Q: The target is a DUF5615 domain-containing protein from Actinomycetes.

Target sequence: MRFLCDQNVDTDVAATLRELGHEAWTAAEAGLSDVVDDELTVYAYNRKAALITHDVEFSRRRSRAVVGQHIWLRCTELEAAELLRTHIDEVVSLLEHGRDVWMKVSKDGLTLSRRWV

Starting binder: MIREFLELLEELIEVAREGKVEEQAEVLEEMRDFLWDLSNQDPDPEFFYLVYRTLMGLPEAFEAAKGGNFEKFLRVVEKYYREARAYLRRLENQ

This is the structural model for those sequences.
């Protein structure tokens, strides 16, 4: 599975995903540290990568028009790698069943949307 | 692929004028499939971004059509159509 972490996601998230056998990198590693959210989303879509972000308003906007794969990691930056490690098998299973999946991952579990129209 | 995209927008304009919500939704789903197919063809980045932005803008506007305000939805579709036509004209003039 392929994952792109936005600039505000702790680098340990990408490292953890790589340890677990996934392809994962950051906006900084892609040379996209200063791009707007939509440009980052387009880049992720072209690479068939799920976009991981902590950003509340970006994530809520994406939930209303689900195109591509989006993971709202609702936790602190320091908690992110362990939270994702805890849920990764379910996250991957859900992402494998669709091209366009929005999900929220928190300590309380996973919330899923495929809302487009 | 620009001509195929323009044809999808023209179809959407046509069904939006008819006020048939189910047909509008079907064309919107075809457009989401178009984006996926386009992403597999190493597209011109400017064109890909144009298609992506169009697709992100239309679902929110479609809420008006579901409520019976087809004219508001049609105006938004026509705006994106004009943007796509302008992109084609720029390419043809190079």
């Amino acid at each position: 599975m392929r994952f792109l972490c936005d600039q505000n996601v702790d680098t340990d998230v990408a490292a953890t995903l790589r340890e677990l056998g996934h392809e994962a990198w950051t906006a900084a590693e892609a040379g996209l540290s200063d791009v707007v959210d939509d440009e980052l989303t387009v880049y992720a879509y072209n690479r068939k990568a799920a976009l991981i972000t902590h950003d509340v308003e970006f994530s809520r906007r994406r939930s209303r028009a689900v195109v591509g794969q989006h993971i709202w990691l609702r936790c602190t930056e320091l908690e992110a790698a362990e939270l994702l490690r805890t849920h990764i098998d379910e996250v991957v299973s859900l992402l494998e069943h669709g091209r366009d999946v929005w999900m929220k991952v928190s300590k309380d579990g996973l919330t899923l949307s495929r809302r487009w129209v | 692929m620009i001509r195929e995209f323009l044809e999808l927008l023209e179809e959407l304009i046509e069904v939006a004028r008819e006020g048939k919500v189910e047909e509008q939704a079907e064309v919107l789903e075809e457009m989401r499939d178009f984006l996926w197919d386009l992403s597999n063809q190493d597209p011109d980045p400017e064109f890909f971004y144009l298609v992506y932005r169009t697709l992100m803008g239309l679902p929110e506007a479609f809420e008006a059509a579901k409520g019976g305000n087809f004219e508001k939805f049609l105006r938004v579709v026509e705006k994106y159509y004009r943007e796509a036509r302008a992109y084609l004209r720029r390419l043809e003039n190079q």

A: Every structure and binding outcome here is computed rather than measured.

Q: The first step is P45E. Is this variant predicted to retain less affinity than the starting design?

A: Yes, far less. Binder P45, at the start of helix 3, has no stable contact with the target, yet with glutamate the complex cannot be modelled reliably. The contacts don't explain the loss.

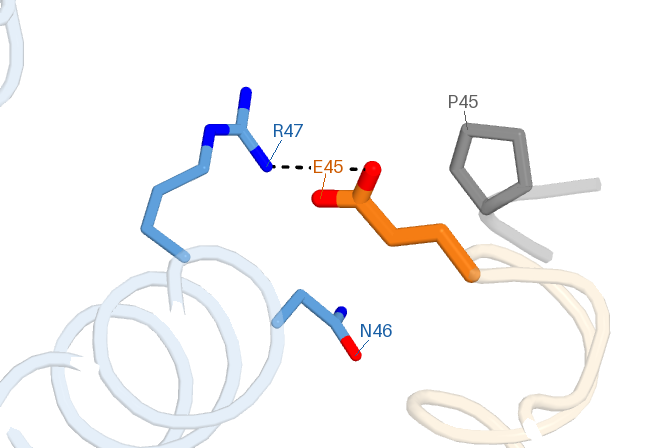
P45E near target N46 and R47, with the old side chain gray, the new one orange and target residues blue. Each close-up shows one of several predicted models, with close polar atoms joined by dashes; some don't hold up in repeat predictions, and the text doesn't count them.

Q: Would you keep or drop a variant with E29I and Y52W?

A: Drop it; predicted binding suffers badly. Binder E29, in helix 2, only grazes target W116, while Y52, in helix 3, rests on target T41 and V42. The variant finds no convincing placement. Tryptophan may be too bulky there, but either replacement could be responsible.

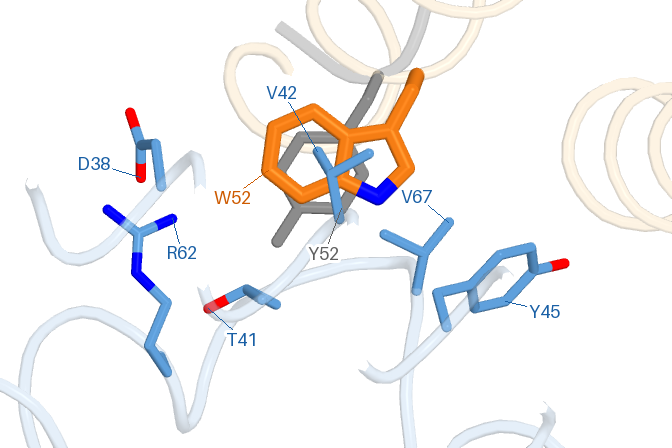
Y52W with target D38, T41, V42, Y45, R62 and V67.

Q: Do F48V and E63Q, both in helix 3, render the binder less effective in the model?

A: No, more effective, and this becomes the parent, the design that further steps build on. F48 lies against target V42, Y45 and N46; the smaller valine keeps only V42. Q63 gives up the glutamate's salt bridge to target R115. Meanwhile, binder Y49 gains contact with target E39, and binder Y52 with target D38. Removing the ring may let the helix settle closer, though neither replacement is tested alone.

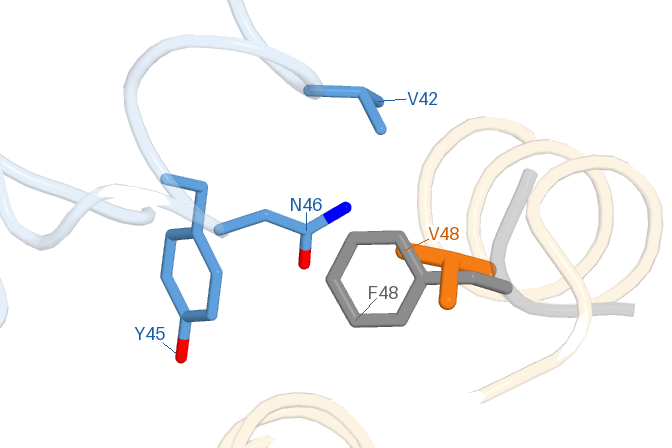
F48V beside target V42, Y45 and N46.

Q: Does pairing R32P with Y52N do anything to predicted binding?

A: Yes, it weakens it greatly, leaving no dependable pose. Binder R32, in helix 2, forms a salt bridge with target D100, hydrogen-bonds to the target backbone at V66 and leans on target W116. Binder Y52 covers target D38, T41, V42 and V67. Proline has no charge and tends to break helices, while asparagine covers little surface, so both are plausible culprits.

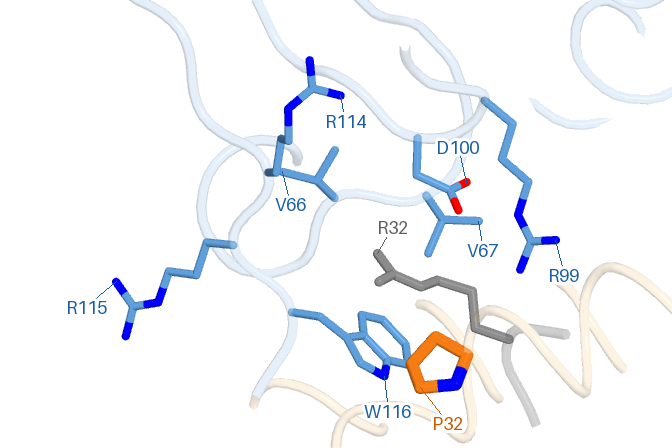
R32P laid onto the parent's pose, near target V66, R99, D100 and W116.

Q: With E11R and D44E, is the binder expected to retain less affinity than the parent?

A: No, it holds more, and both replacements carry forward. Binder position 11 is in helix 1 and position 44 in a loop; neither engages the target before or after. Binder L55 gains contact with target V67, but how the replacements help is unclear.

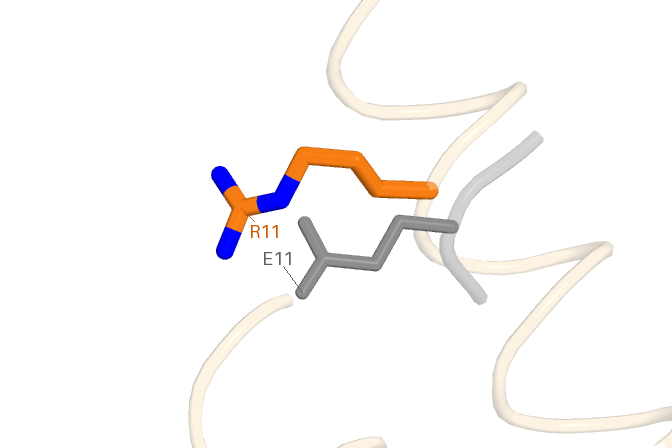
E11R, with no target residue close enough to draw.

Q: Would you keep L58N or drop it?

A: Drop it; modelled binding falls steeply, and the placement becomes uncertain. Binder L58, in helix 3, has no lasting target contact. Leucine may support the binder's own hydrophobic core, which polar asparagine would do poorly.

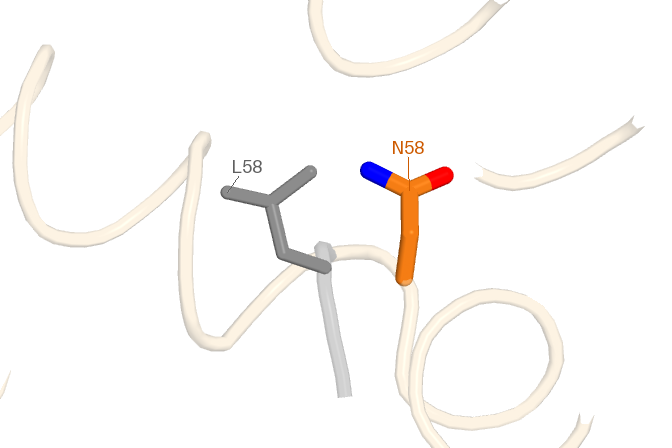
L58N laid onto the parent's pose, with no target residue close enough to draw.

Q: Do L55F and K66R, in helix 3, make the binder less effective in the predictions?

A: Yes, far less, so the parent stays. Binder L55 nestles against target V67 and W116, while K66 just brushes target V117. The variant has no reliable pose. Since K66R preserves the charge, crowding by the rigid phenylalanine ring seems the likelier cause, but the two are not separated.

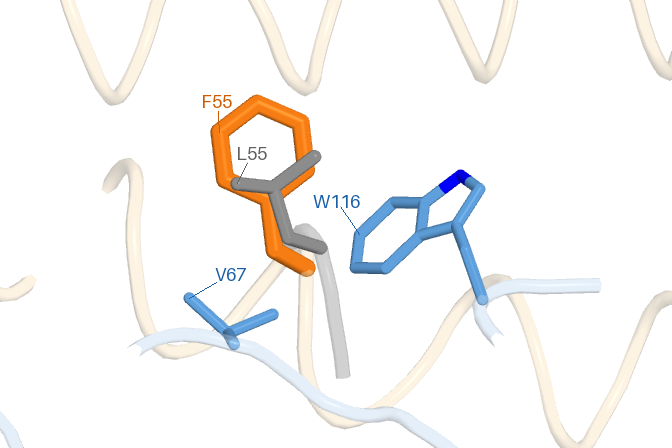
L55F beside target V67 and W116.

Q: Does F62I change computed binding at all?

A: Yes, it weakens it, and is dropped. Either side chain at this helix 3 position meets target V117. Elsewhere, binder L28 and M56 gain contact with target W116 and A65, respectively, but binder E29 loses a hydrogen bond to target W116, and binder L55 leaves target V67. The flat ring may seat this region better than branched isoleucine does.

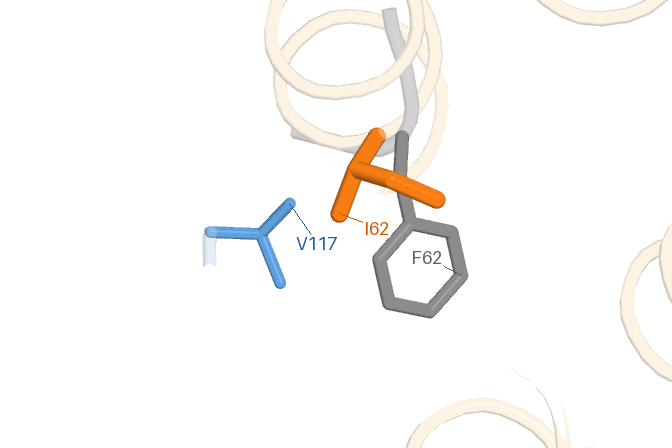
F62I next to target V117.

Q: Is the L28Y variant predicted to retain less affinity than the parent?

A: Yes, it retains less and is set aside. In helix 2, binder L28 touches target V117, whereas tyrosine lies against target W116. Binder L55 loses its own contact with W116, although binder M56 reaches target A65. The larger ring may disturb the existing hydrophobic fit.

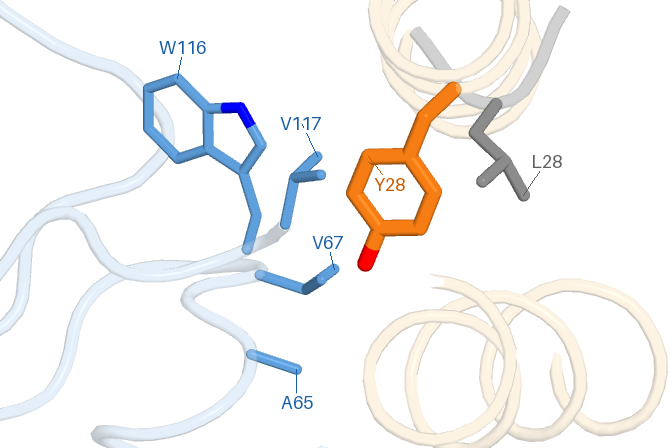
L28Y among target A65, V67, W116 and V117.

Q: And Y49L: keep it or drop it?

A: Keep it; predicted binding improves, making this the new parent. Binder Y49, in helix 3, contacts target D38, E39 and V42. Leucine keeps the first two, and binder R53 now settles against target D38, with which it forms a salt bridge. The smaller side chain may give that charge pair room to close up.

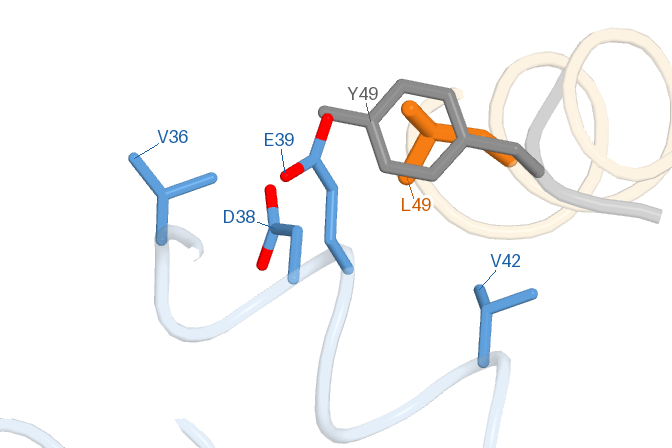
Y49L with target V36, D38, E39 and V42.

Q: Are L28P and R53N expected to render the binder less effective?

A: Yes, much less, and both are discarded. Binder position 28 trades target V117 for W116, and proline probably strains helix 2. The short, neutral N53 loses the salt bridge and only skims target D38 and R61. Binder E29's hydrogen bond to target W116 also goes, as does binder L49's contact with target E39. Either replacement could contribute.

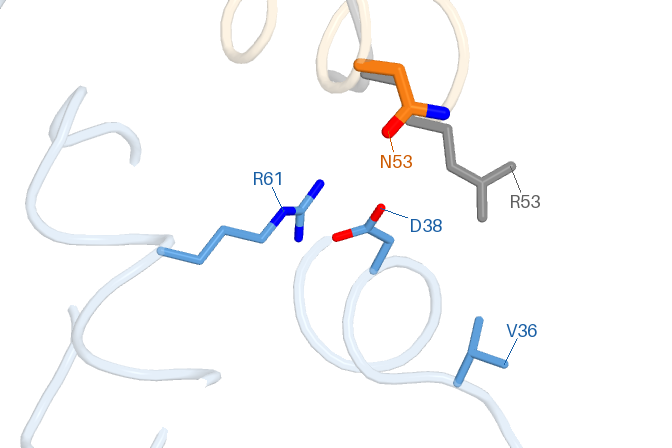
R53N near target V36, D38 and R61.

Q: Does F70W do anything to modelled binding?

A: Not really; it's about neutral, and the parent stands. Binder position 70, in helix 4, makes no steady contact with the target with either ring, which may be why the extra bulk is tolerated.

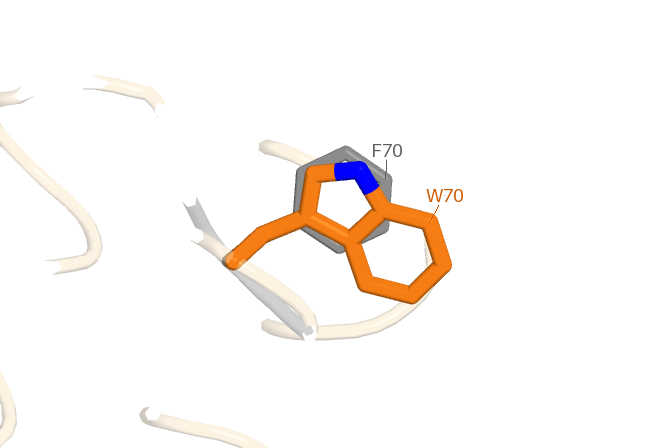
F70W, with no target residue close enough to draw.

Q: Next is P45E together with E60L. Does the binder retain less predicted affinity?

A: No, about the same, so neither is adopted. Binder P45 now grazes target V42, and glutamate instead forms a salt bridge with target R47. In the same helix, L60 loses E60's faint contact with target R64. The heavy predicted loss from P45E in the first step does not recur, so its effect seems to depend on the rest of the sequence.

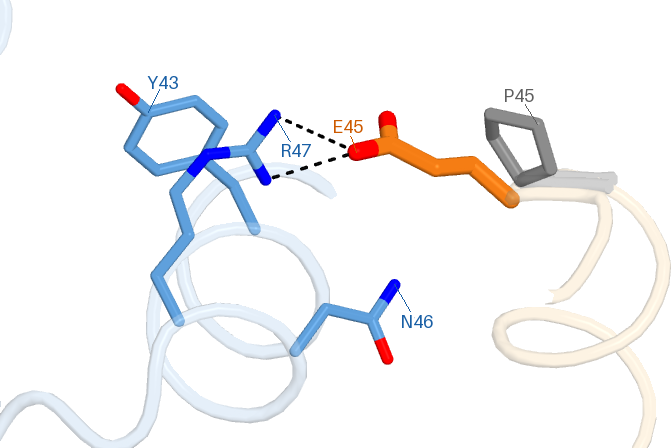
P45E near target Y43, N46 and R47.

Q: Would you keep the variant with R32G and K66T?

A: Drop it; computed binding suffers severely. Glycine forfeits binder R32's salt bridge and hydrogen bond, barely reaching target Y45 and R99, while binder T66 loses only a marginal contact with target V117. Binder L28, W36 and L55 each lose an interaction too. Losing the arginine is the likelier cause, although it is never replaced alone.

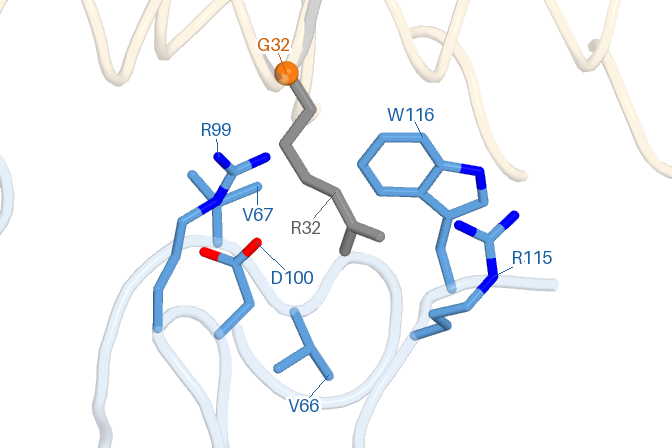
R32G with target V66, R99, D100 and W116.

Q: Do A25I and M56V make the binder less effective, as modelled?

A: No; about equally effective, and the parent is unchanged. In helix 2, binder I25 presses against target V117, which alanine hardly reaches. In helix 3, binder V56 keeps methionine's contact with target V67 and adds A65. Binder E29 loses its hydrogen bond to target W116, perhaps offsetting the added hydrophobic contact.

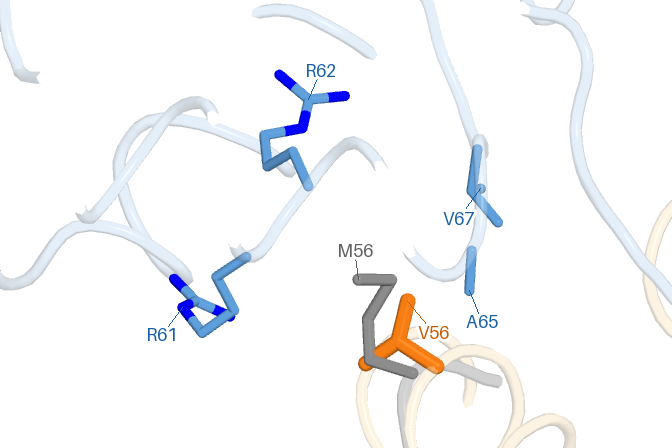
M56V near target R61, R62, A65 and V67.

Q: Does combining R53Y and F62Y affect predicted binding?

A: Yes, it weakens it, so neither is kept. Binder Y53 still touches target D38 but cannot form a salt bridge. Binder Y62 still meets target V117, now bringing a polar hydroxyl toward a hydrophobic neighbor. Either the lost charge or the added polarity could account for it.

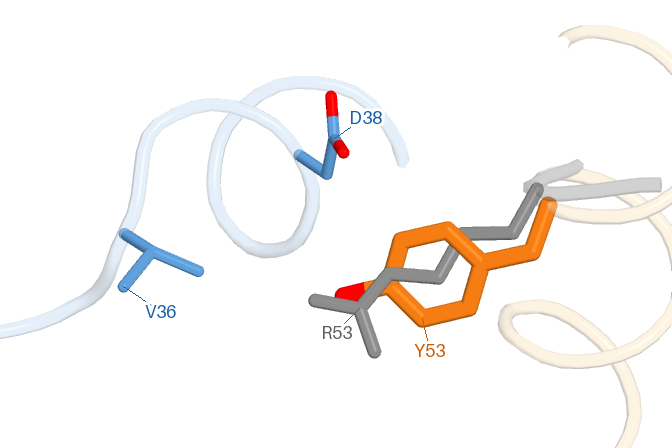
R53Y beside target V36 and D38.

Q: With W36T and V48H, is the binder predicted to retain less affinity than the parent?

A: Yes, far less. Binder W36, in helix 2, spreads across target Y45, K48 and R99, with a backbone hydrogen bond involving Y45; threonine keeps none of this. Binder position 48 shifts from target V42 and N46 to Y45 and V67, with histidine hydrogen-bonding to Y45. Binder R32 also loses its hydrogen bond to target V66 and its close fit against D100. This suggests a displaced binder, though the blame cannot be divided between the replacements.

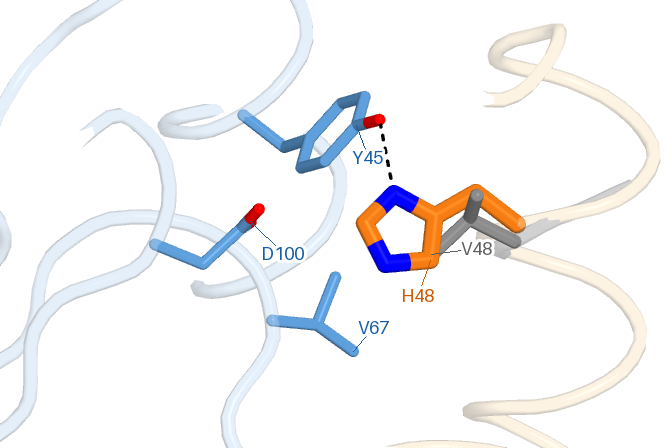
V48H with target Y45, V67 and D100, the old binder laid onto the new pose.

Q: Which design comes out best overall?

A: The one carrying E11R, D44E, F48V, Y49L and E63Q. It is predicted to bind far better than the starting design, and its interface is modelled with confidence.

Final binder: MIREFLELLERLIEVAREGKVEEQAEVLEEMRDFLWDLSNQDPEPEFVLLVYRTLMGLPEAFQAAKGGNFEKFLRVVEKYYREARAYLRRLENQ

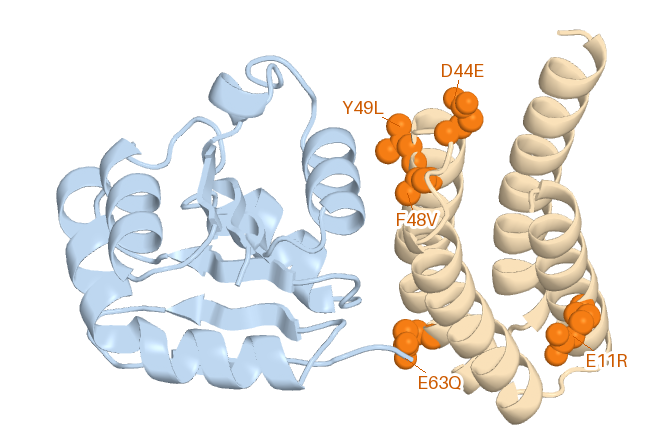
The final complex, with the target pale blue, the binder pale orange and side chains that differ from the start as orange spheres.

Q: What does this target want from a binder?

A: The predictions favor two helices with a hydrophobic center and polar contacts around it. On binder helix 2, they favor arginine at 32 for target D100 and the V66 backbone, and a broad aromatic at 36 over target Y45, K48 and R99. Binder D33 pairs with target R99, and binder S39 and N40 hydrogen-bond to target K48, though these three are never varied.

On binder helix 3, modest hydrophobic side chains are favored at 48 and 49, facing the target helix that runs from D38 to N46. Tyrosine at 52 spans target D38, T41, V42 and V67, and a positive charge at 53 complements target D38. Binder L28, L55, M56, P59 and F62 together cover the hydrophobic patch of target A65, V67, W116 and V117.

The predictions argue against tyrosine at binder position 28, isoleucine at 62 and asparagine at 58, even though 58 lies outside the interface. Less certainly, since these come from paired replacements, they disfavor proline or glycine within helix 2, extra bulk at 52 or 55, and losing the arginines at 32 and 53 or the tryptophan at 36.